# A nanobody interface with a CENP-V/GFA domain

The target was a CENP-V/GFA domain-containing protein from Alphaproteobacteria, represented by this sequence: MTGRCLCGGVTVRLSMPTDEVGVCHCRLCRRWGGGPWMAVQVPGSEITGETLVVYRSSSFAERGFCGRCGSHVFHRPRQGPELAISTGLLENPDFRIAREIFDDARPPFYRFEADSVKRSGLSMALEWLPKLIGRRLGLR

The starting binder was a nanobody (VHH): QLQLVESGGGLVQAGGSMRLSCAASGSSSFNDMGWHRQAPGKQRELVAAIGYGSTIYDDSVKGRFTISRDNTKNTVYLQMNSLKVEDTAVYYCARGGVWSGGGPYWGQGTQVTVSS

Structure prediction before any mutation:
Amino acid sequence: MTGRCLCGGVTVRLSMPTDEVGVCHCRLCRRWGGGPWMAVQVPGSEITGETLVVYRSSSFAERGFCGRCGSHVFHRPRQGPELAISTGLLENPDFRIAREIFDDARPPFYRFEADSVKRSGLSMALEWLPKLIGRRLGLR
Amino acid sequence: QLQLVESGGGLVQAGGSMRLSCAASGSSSFNDMGWHRQAPGKQRELVAAIGYGSTIYDDSVKGRFTISRDNTKNTVYLQMNSLKVEDTAVYYCARGGVWSGGGPYWGQGTQVTVSS
């Protein structure tokens, strides 16, 4: 599965197909993207293109976008899992919203009708804590 | 904590068959799963993947390999028939799943060796 930014200067390639879309409602994603941010994630994804700009948005995260057209490309936790790739760069008619994270940070003026697994910020932190501790202690 | 555990690899003669299994342990189930392989001196490549309503195969394995899953056991299988020496590689279980648990997204791998 391949995709590109609006101008074509950045190309993405997923190592395997996926239909599962995640939505992040956190304030940082909404401020960065102009609304809730929708992504897919599979291992071994590749991003190429000379116009890619990587922005370190916090001590814990990086965000990639096209410096020519502004298209948002990816979000990555610095110690976390594989790249979360913007669905806007991809064409898949079978995409479905499967997961919404930071749902407790979602503003009240919108809601998705999709039947999804909803996670709070605390729920996400509890899920990630053992991995973060393991990395800091060198347990792998 | 999530783990992906492959099993079923080993040595087999060309023309033979082998079945690989990958069990995902932990509290989460995954809809997008697949098998990749890495031969000596080559990059890791997709072999087969299974999602909600579709399966994908690399052209080199179509008609010989079958991916399947058992959602009650959270396990994906790769049935490999008519094996060739060129199928010799480390086979890795892979999963998708946007923000669906901290990794790993890859298993540790299982060696498949096809002798002539």

Residues are numbered sequentially along each chain, not by an antibody scheme. All structures were computed rather than measured, and each binding outcome is a prediction drawn from the modelled interface.

The site combined several target strands with their adjoining loops. In the binder's CDR3, W99 lay against target G22, V23, C24, W37, A39, A84 and I101, while G97, W99 and Y105 hydrogen-bonded to target Q41. CDR1 faced target T18 and the acidic pair D19 and E20, and CDR2 reached target M16, P17 and R96. From the binder's framework, H36 and L46 met target M16, and W106 rested on target P43. Each variant was made from and compared with the baseline, the best design up to that point.

## CDR3 and the target strands

In the presence of G34M/R95V/W99Y, predicted binding was diminished. Binder G34 and R95 had only grazed the target, whereas W99 had covered a broad, mostly nonpolar surface. Tyrosine's smaller ring may cover that surface less well, but the variant could not be placed reliably, and the effects of the three mutations could not be separated.

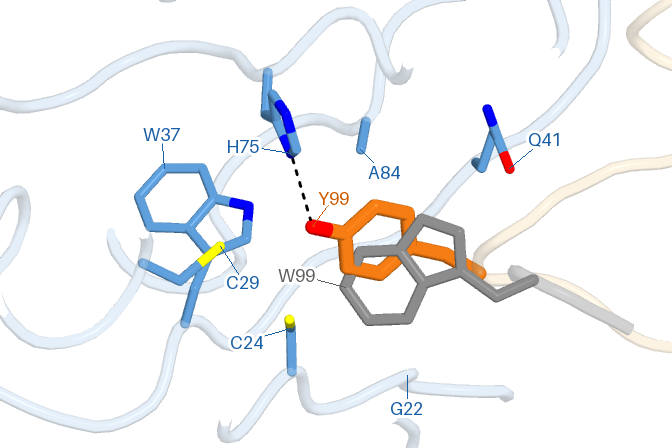
W99Y is shown with the old side chain in gray, the new one in orange and target residues, including C24, W37 and H75, in blue. Each close-up shows one of several predicted models, with close polar atoms joined by dashes; the description keeps to bonds found in a majority of the models.

In the model, S100W left the binder much worse at binding the target. Binder S100 had made only glancing contact with target R99 and E127, and no dependable pose emerged for the tryptophan. A second large ring directly after binder W99 may have been difficult to accommodate.

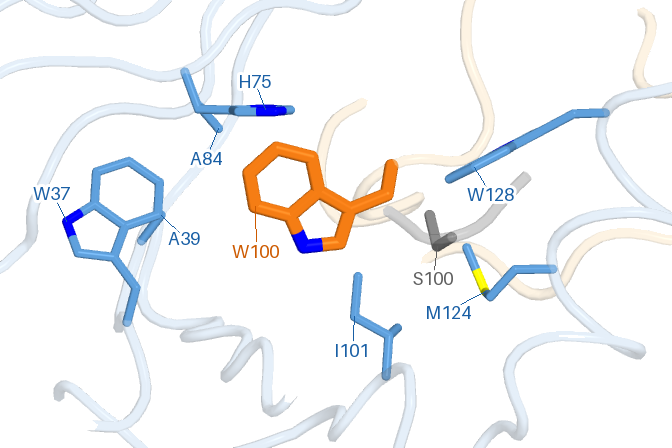
S100W is overlaid on the baseline pose, with target W37, M124 and W128.

The G97K/W99Y/G103D combination was predicted to be strongly detrimental. Binder G97 had formed a backbone-to-backbone hydrogen bond with target Q41, and binder G103 had brushed target K131. Glycine permits loop conformations that other residues disfavor, so these replacements may have compounded the loss of the W99 ring, although the new contacts were uncertain.

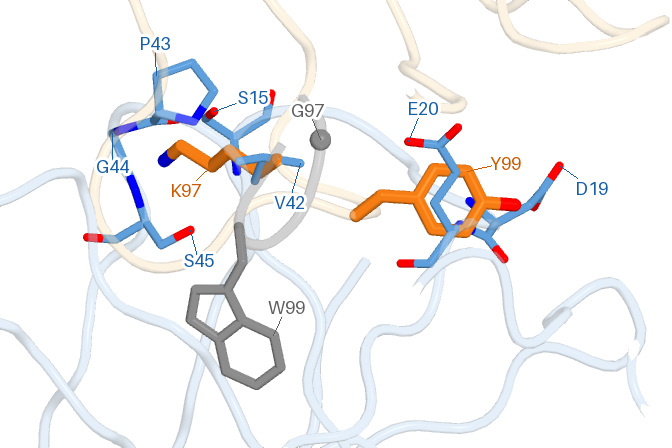
W99Y and G97K are overlaid on the baseline pose, with target E20, V42 and P43.

With V98I/S100D/G103K, computed binding fell sharply. Binder V98 had fitted against target G22, V40 and Q41, while S100 and G103 had been peripheral. The variant added bulk at position 98 and placed a lysine where glycine had approached target K131, a possible source of repulsion. Without a reliable pose, neither explanation could be confirmed.

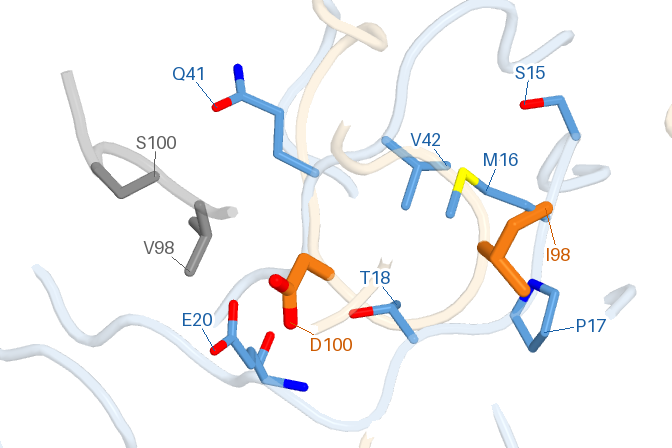
V98I and S100D are superimposed on the baseline pose, with target M16, E20 and Q41.

V98I alone also left the modelled binder far worse at binding. Isoleucine is only a methylene group larger than valine, yet the complex no longer took on a well-defined arrangement. This suggested little tolerance for extra bulk beside target G22, V40 and Q41, and showed that V98I was sufficient for a large loss without its previous companions.

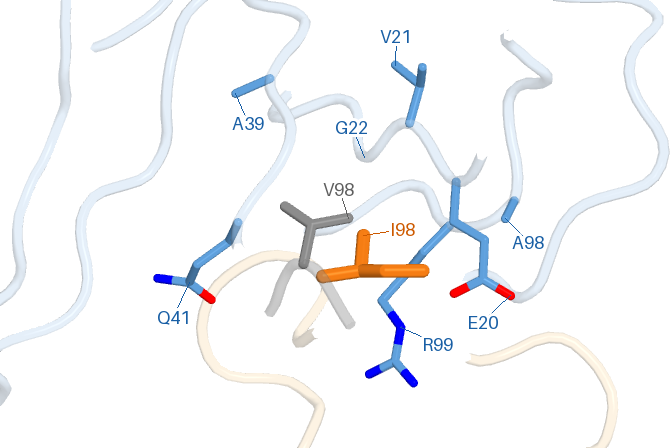
V98I is shown beside target G22, A39, Q41 and R99.

For D32L/V98Y/W99I, the computed verdict was detrimental. Leucine removed the binder's negative charge near target D19 and E20, but also the side chain that had hydrogen-bonded to target T18. In CDR3, a small residue followed by an aromatic one gave way to the reverse order. The new pose was uncertain, and any benefit of removing the charge may have been masked.

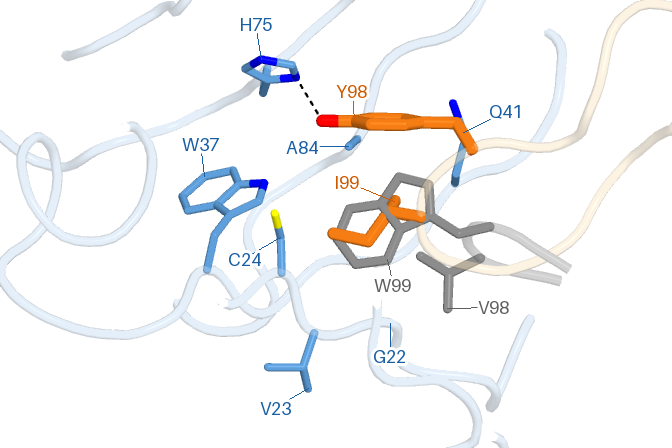
W99I and V98Y are shown with target G22, C24, W37 and Q41.

In the presence of N31R/G97Y/V98S, predicted binding was greatly diminished. Binder N31 had hydrogen-bonded to target E20, which could in principle suit arginine, but no trustworthy pose supported that pairing. Replacing flexible G97 and nonpolar V98 may have unsettled CDR3 along target Q41. The starting design remained the baseline.

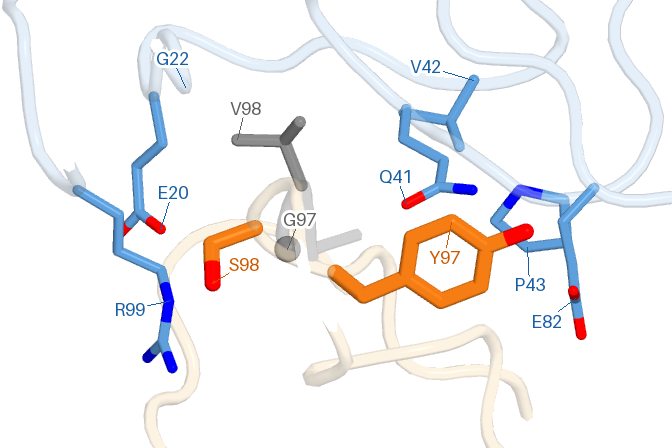
V98S and G97Y are shown with target G22, Q41 and P43.

## CDR2 and the neighboring loops

In the model, I56Y left the binder better at binding the target, and this variant became the baseline. Binder I56 had rested against target P17, whereas the tyrosine only skimmed it. Elsewhere, binder S100 gained packing against target R99. Aromatic rings often sit well against proline, but so light a contact did not clearly explain the improvement.

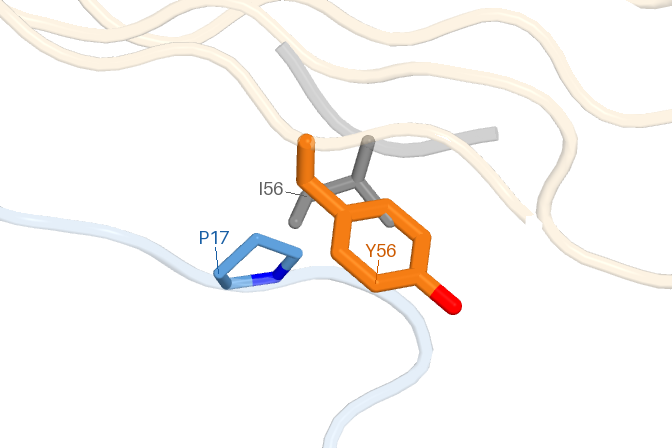
I56Y is shown beside target P17.

On this baseline, S54Y/G101Y/Y105I was predicted to be strongly detrimental. Binder S54 had hydrogen-bonded to target D19, while G101 and Y105 lightly touched target E127 and P43, respectively. Tyrosines in place of two very small residues may have crowded the edges of the site, but the variant's position was too uncertain to tell.

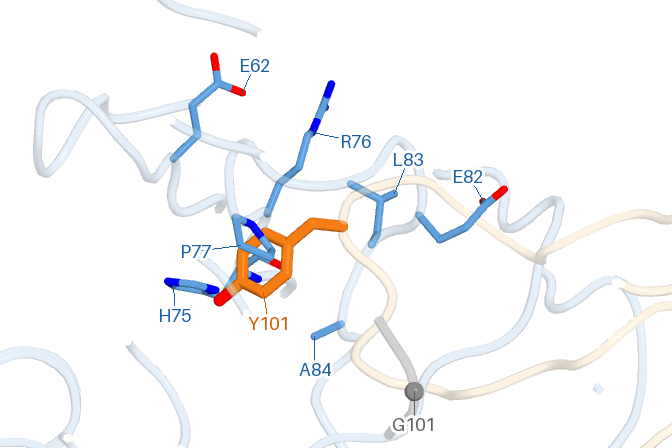
G101Y is overlaid on the baseline pose, with target H75, P77 and E82.

With N31I/G51Y/Y52G, modelled binding was much weaker. Isoleucine could not supply a side-chain hydrogen bond to target E20, and glycine removed the ring that had lain against target R96. Binder G51 had made no stable target contact. Moving the tyrosine back by one position apparently did not compensate, though no convincing pose was available to show why.

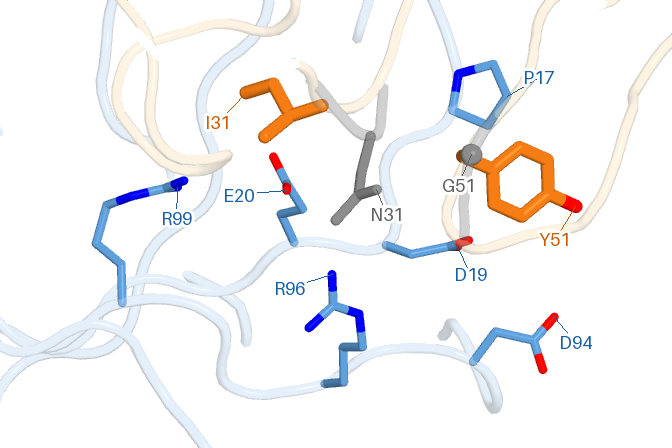
N31I and G51Y are superimposed on the baseline pose, with target D19, E20 and R96.

## CDR1 and the acidic patch

D32T/G102S/P104A left the binder far better at binding in the model, and all three mutations were carried forward with I56Y. Binder D32 had hydrogen-bonded to target T18 and the backbone of D19, but held a negative charge close to both D19 and E20. Neutral T32 kept the bond to target T18 and engaged E20 through both its side chain and its backbone.

Nearby, the backbone of binder N31 gained a bond to target E20. Binder F30 and A94 came to rest on target R99 and M16, respectively, although binder S100 lost its packing against R99. Binder position 102 still only grazed target E127 and K131, and position 104 still had no stable contact. Relief of charge repulsion, with new hydrogen bonds, was therefore a plausible explanation, but D32T was not tested alone, and the CDR3 mutations may have helped by altering the loop's shape.

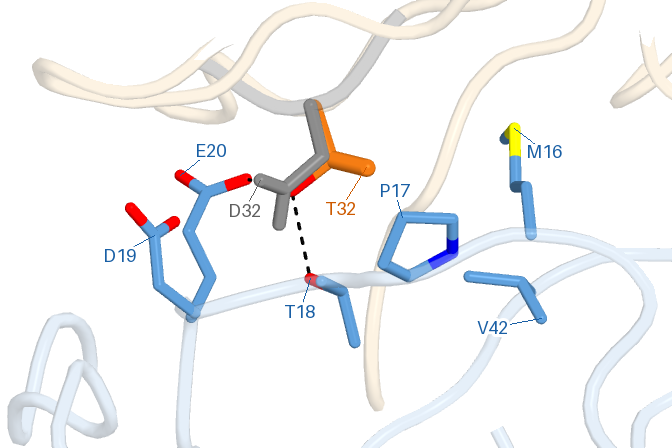
D32T is shown with target T18, D19 and E20.

The computed verdict on F30V/S54H/V98I was strongly detrimental. Binder F30 had lain against target E20 and R99, contacts that the shorter valine lost, and H54 gave up a slight contact with target D19. I98 retained the valine's packing partners and added a backbone bond to target R99, but the binder shifted, and its N31 and T32 lost their hydrogen bonds to target E20. The result agreed with that for V98I alone, though losing F30 may also have mattered.

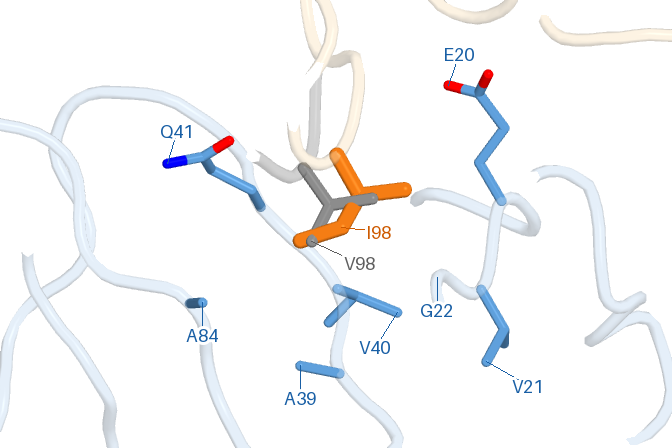
V98I is shown with target G22, A39, V40 and Q41.

In the presence of T32F/A94F/G101Y, predicted binding dropped steeply. The binder moved, and F32 lay against target Q41, V42, P43 and E82 instead of bonding to T18 and E20. Binder position 94 exchanged target M16 for P43, while Y101 met target P77 and W128 in place of the backbone bond to E127. Binder H36 also lost its bond to target S15. The added rings seemed to fit the earlier arrangement poorly, and their new packing did not make up for the lost contacts.

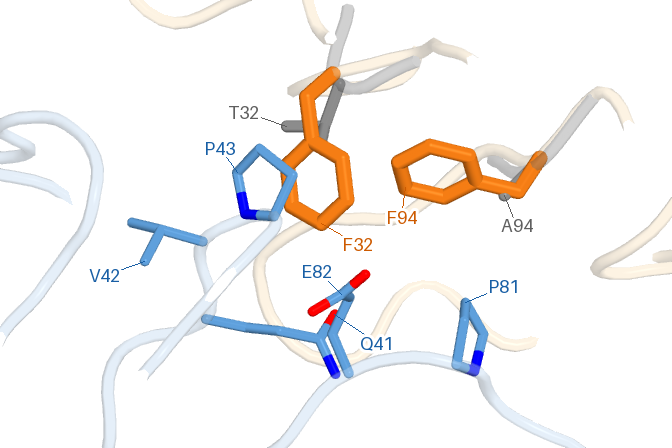
T32F and A94F are shown with target Q41, P43 and E82, with the baseline binder overlaid on the new pose.

## The center and rim of the site

In the model, N31K/G97H/W99V left the binder much worse at binding the target. Binder K31 and H97 preserved the backbone hydrogen bonds to target E20 and Q41, respectively. V99, however, reached only target G22 and I101 of the broad surface that tryptophan had covered. Binder V98 also left target A39, V40 and Q41 for E20 and R99. These changes pointed to the missing ring as a likely cause, without isolating it.

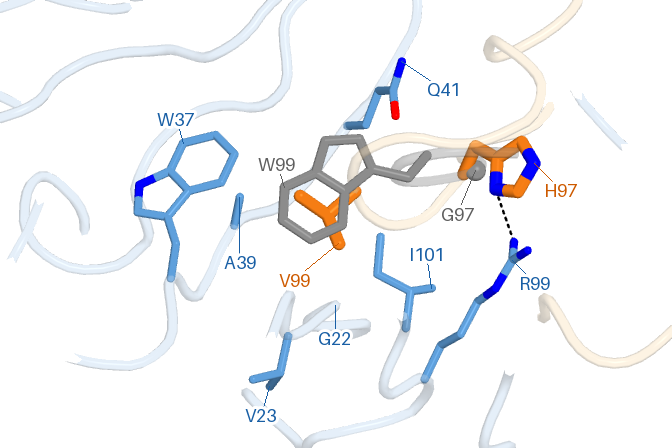
W99V and G97H are shown with target G22, W37, Q41 and I101.

The T32H/M33V/Y52K combination was predicted to be strongly detrimental. Binder H32 hydrogen-bonded to target D19 but gave up the threonine's bonds to T18 and E20. K52 put a positive charge beside target R96, where tyrosine had packed, and binder position 33 remained only lightly in touch with target M16. Binder F30, N31 and Y56 also lost contacts. Both the altered hydrogen bonding and the new repulsion probably contributed.

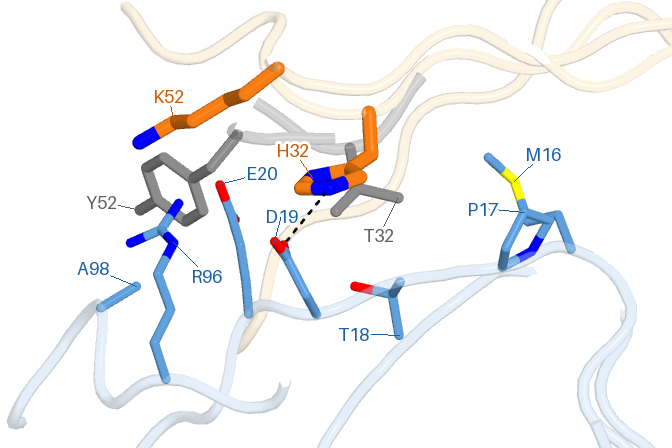
T32H and Y52K are shown with target T18, D19, E20 and R96.

With V98H, computed binding was diminished. The histidine packed against and hydrogen-bonded to target R99, abandoning the valine's contacts with target G22, A39, V40 and Q41. Binder W99 and G101 lost their bonds to target H75 and E127, respectively, and binder F30 no longer rested on target R99. The new polar contacts apparently could not replace the fit of a small nonpolar side chain.

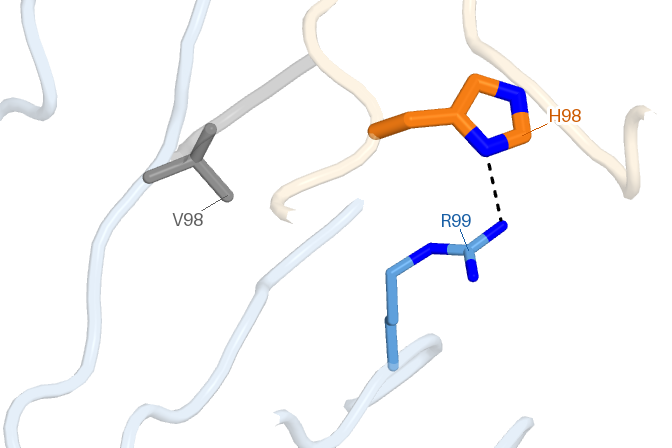
V98H is shown beside target R99, with the baseline binder overlaid on the new pose.

## The interface as a whole

The best design of the series carried D32T/I56Y/G102S/P104A. It was predicted to bind far better than the starting design, with moderate confidence in the modelled interface.

Its sequence was: QLQLVESGGGLVQAGGSMRLSCAASGSSSFNTMGWHRQAPGKQRELVAAIGYGSTYYDDSVKGRFTISRDNTKNTVYLQMNSLKVEDTAVYYCARGGVWSGSGAYWGQGTQVTVSS

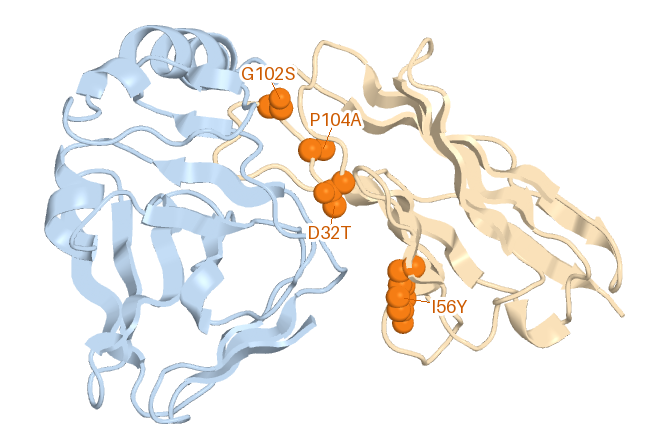
The final complex is shown with the target in pale blue, the binder in pale orange and the side chains that differ from the start as orange spheres.

The predictions favored a binder anchored by G97, V98 and W99: glycine pairing with the backbone of target Q41, a compact valine against target G22, A39 and V40, and a broad tryptophan ring across the strands. Framework H36, L46 and W106, together with Y105, covered target M16 and P43, although their roles were not tested individually.

At the acidic patch, the favored design offered a small, neutral hydrogen-bonding residue at binder position 32, introduced together with S102 and A104. Around the rim, aromatic F30, Y52 and Y56 lay against target R99, R96 and P17, respectively.

Single mutations argued against isoleucine or histidine at binder position 98 and tryptophan at position 100. Less directly, the combined variants argued against shrinking W99, placing bulky side chains at binder positions 32, 97 or 101, and bringing like charges close to target D19, E20 or R96.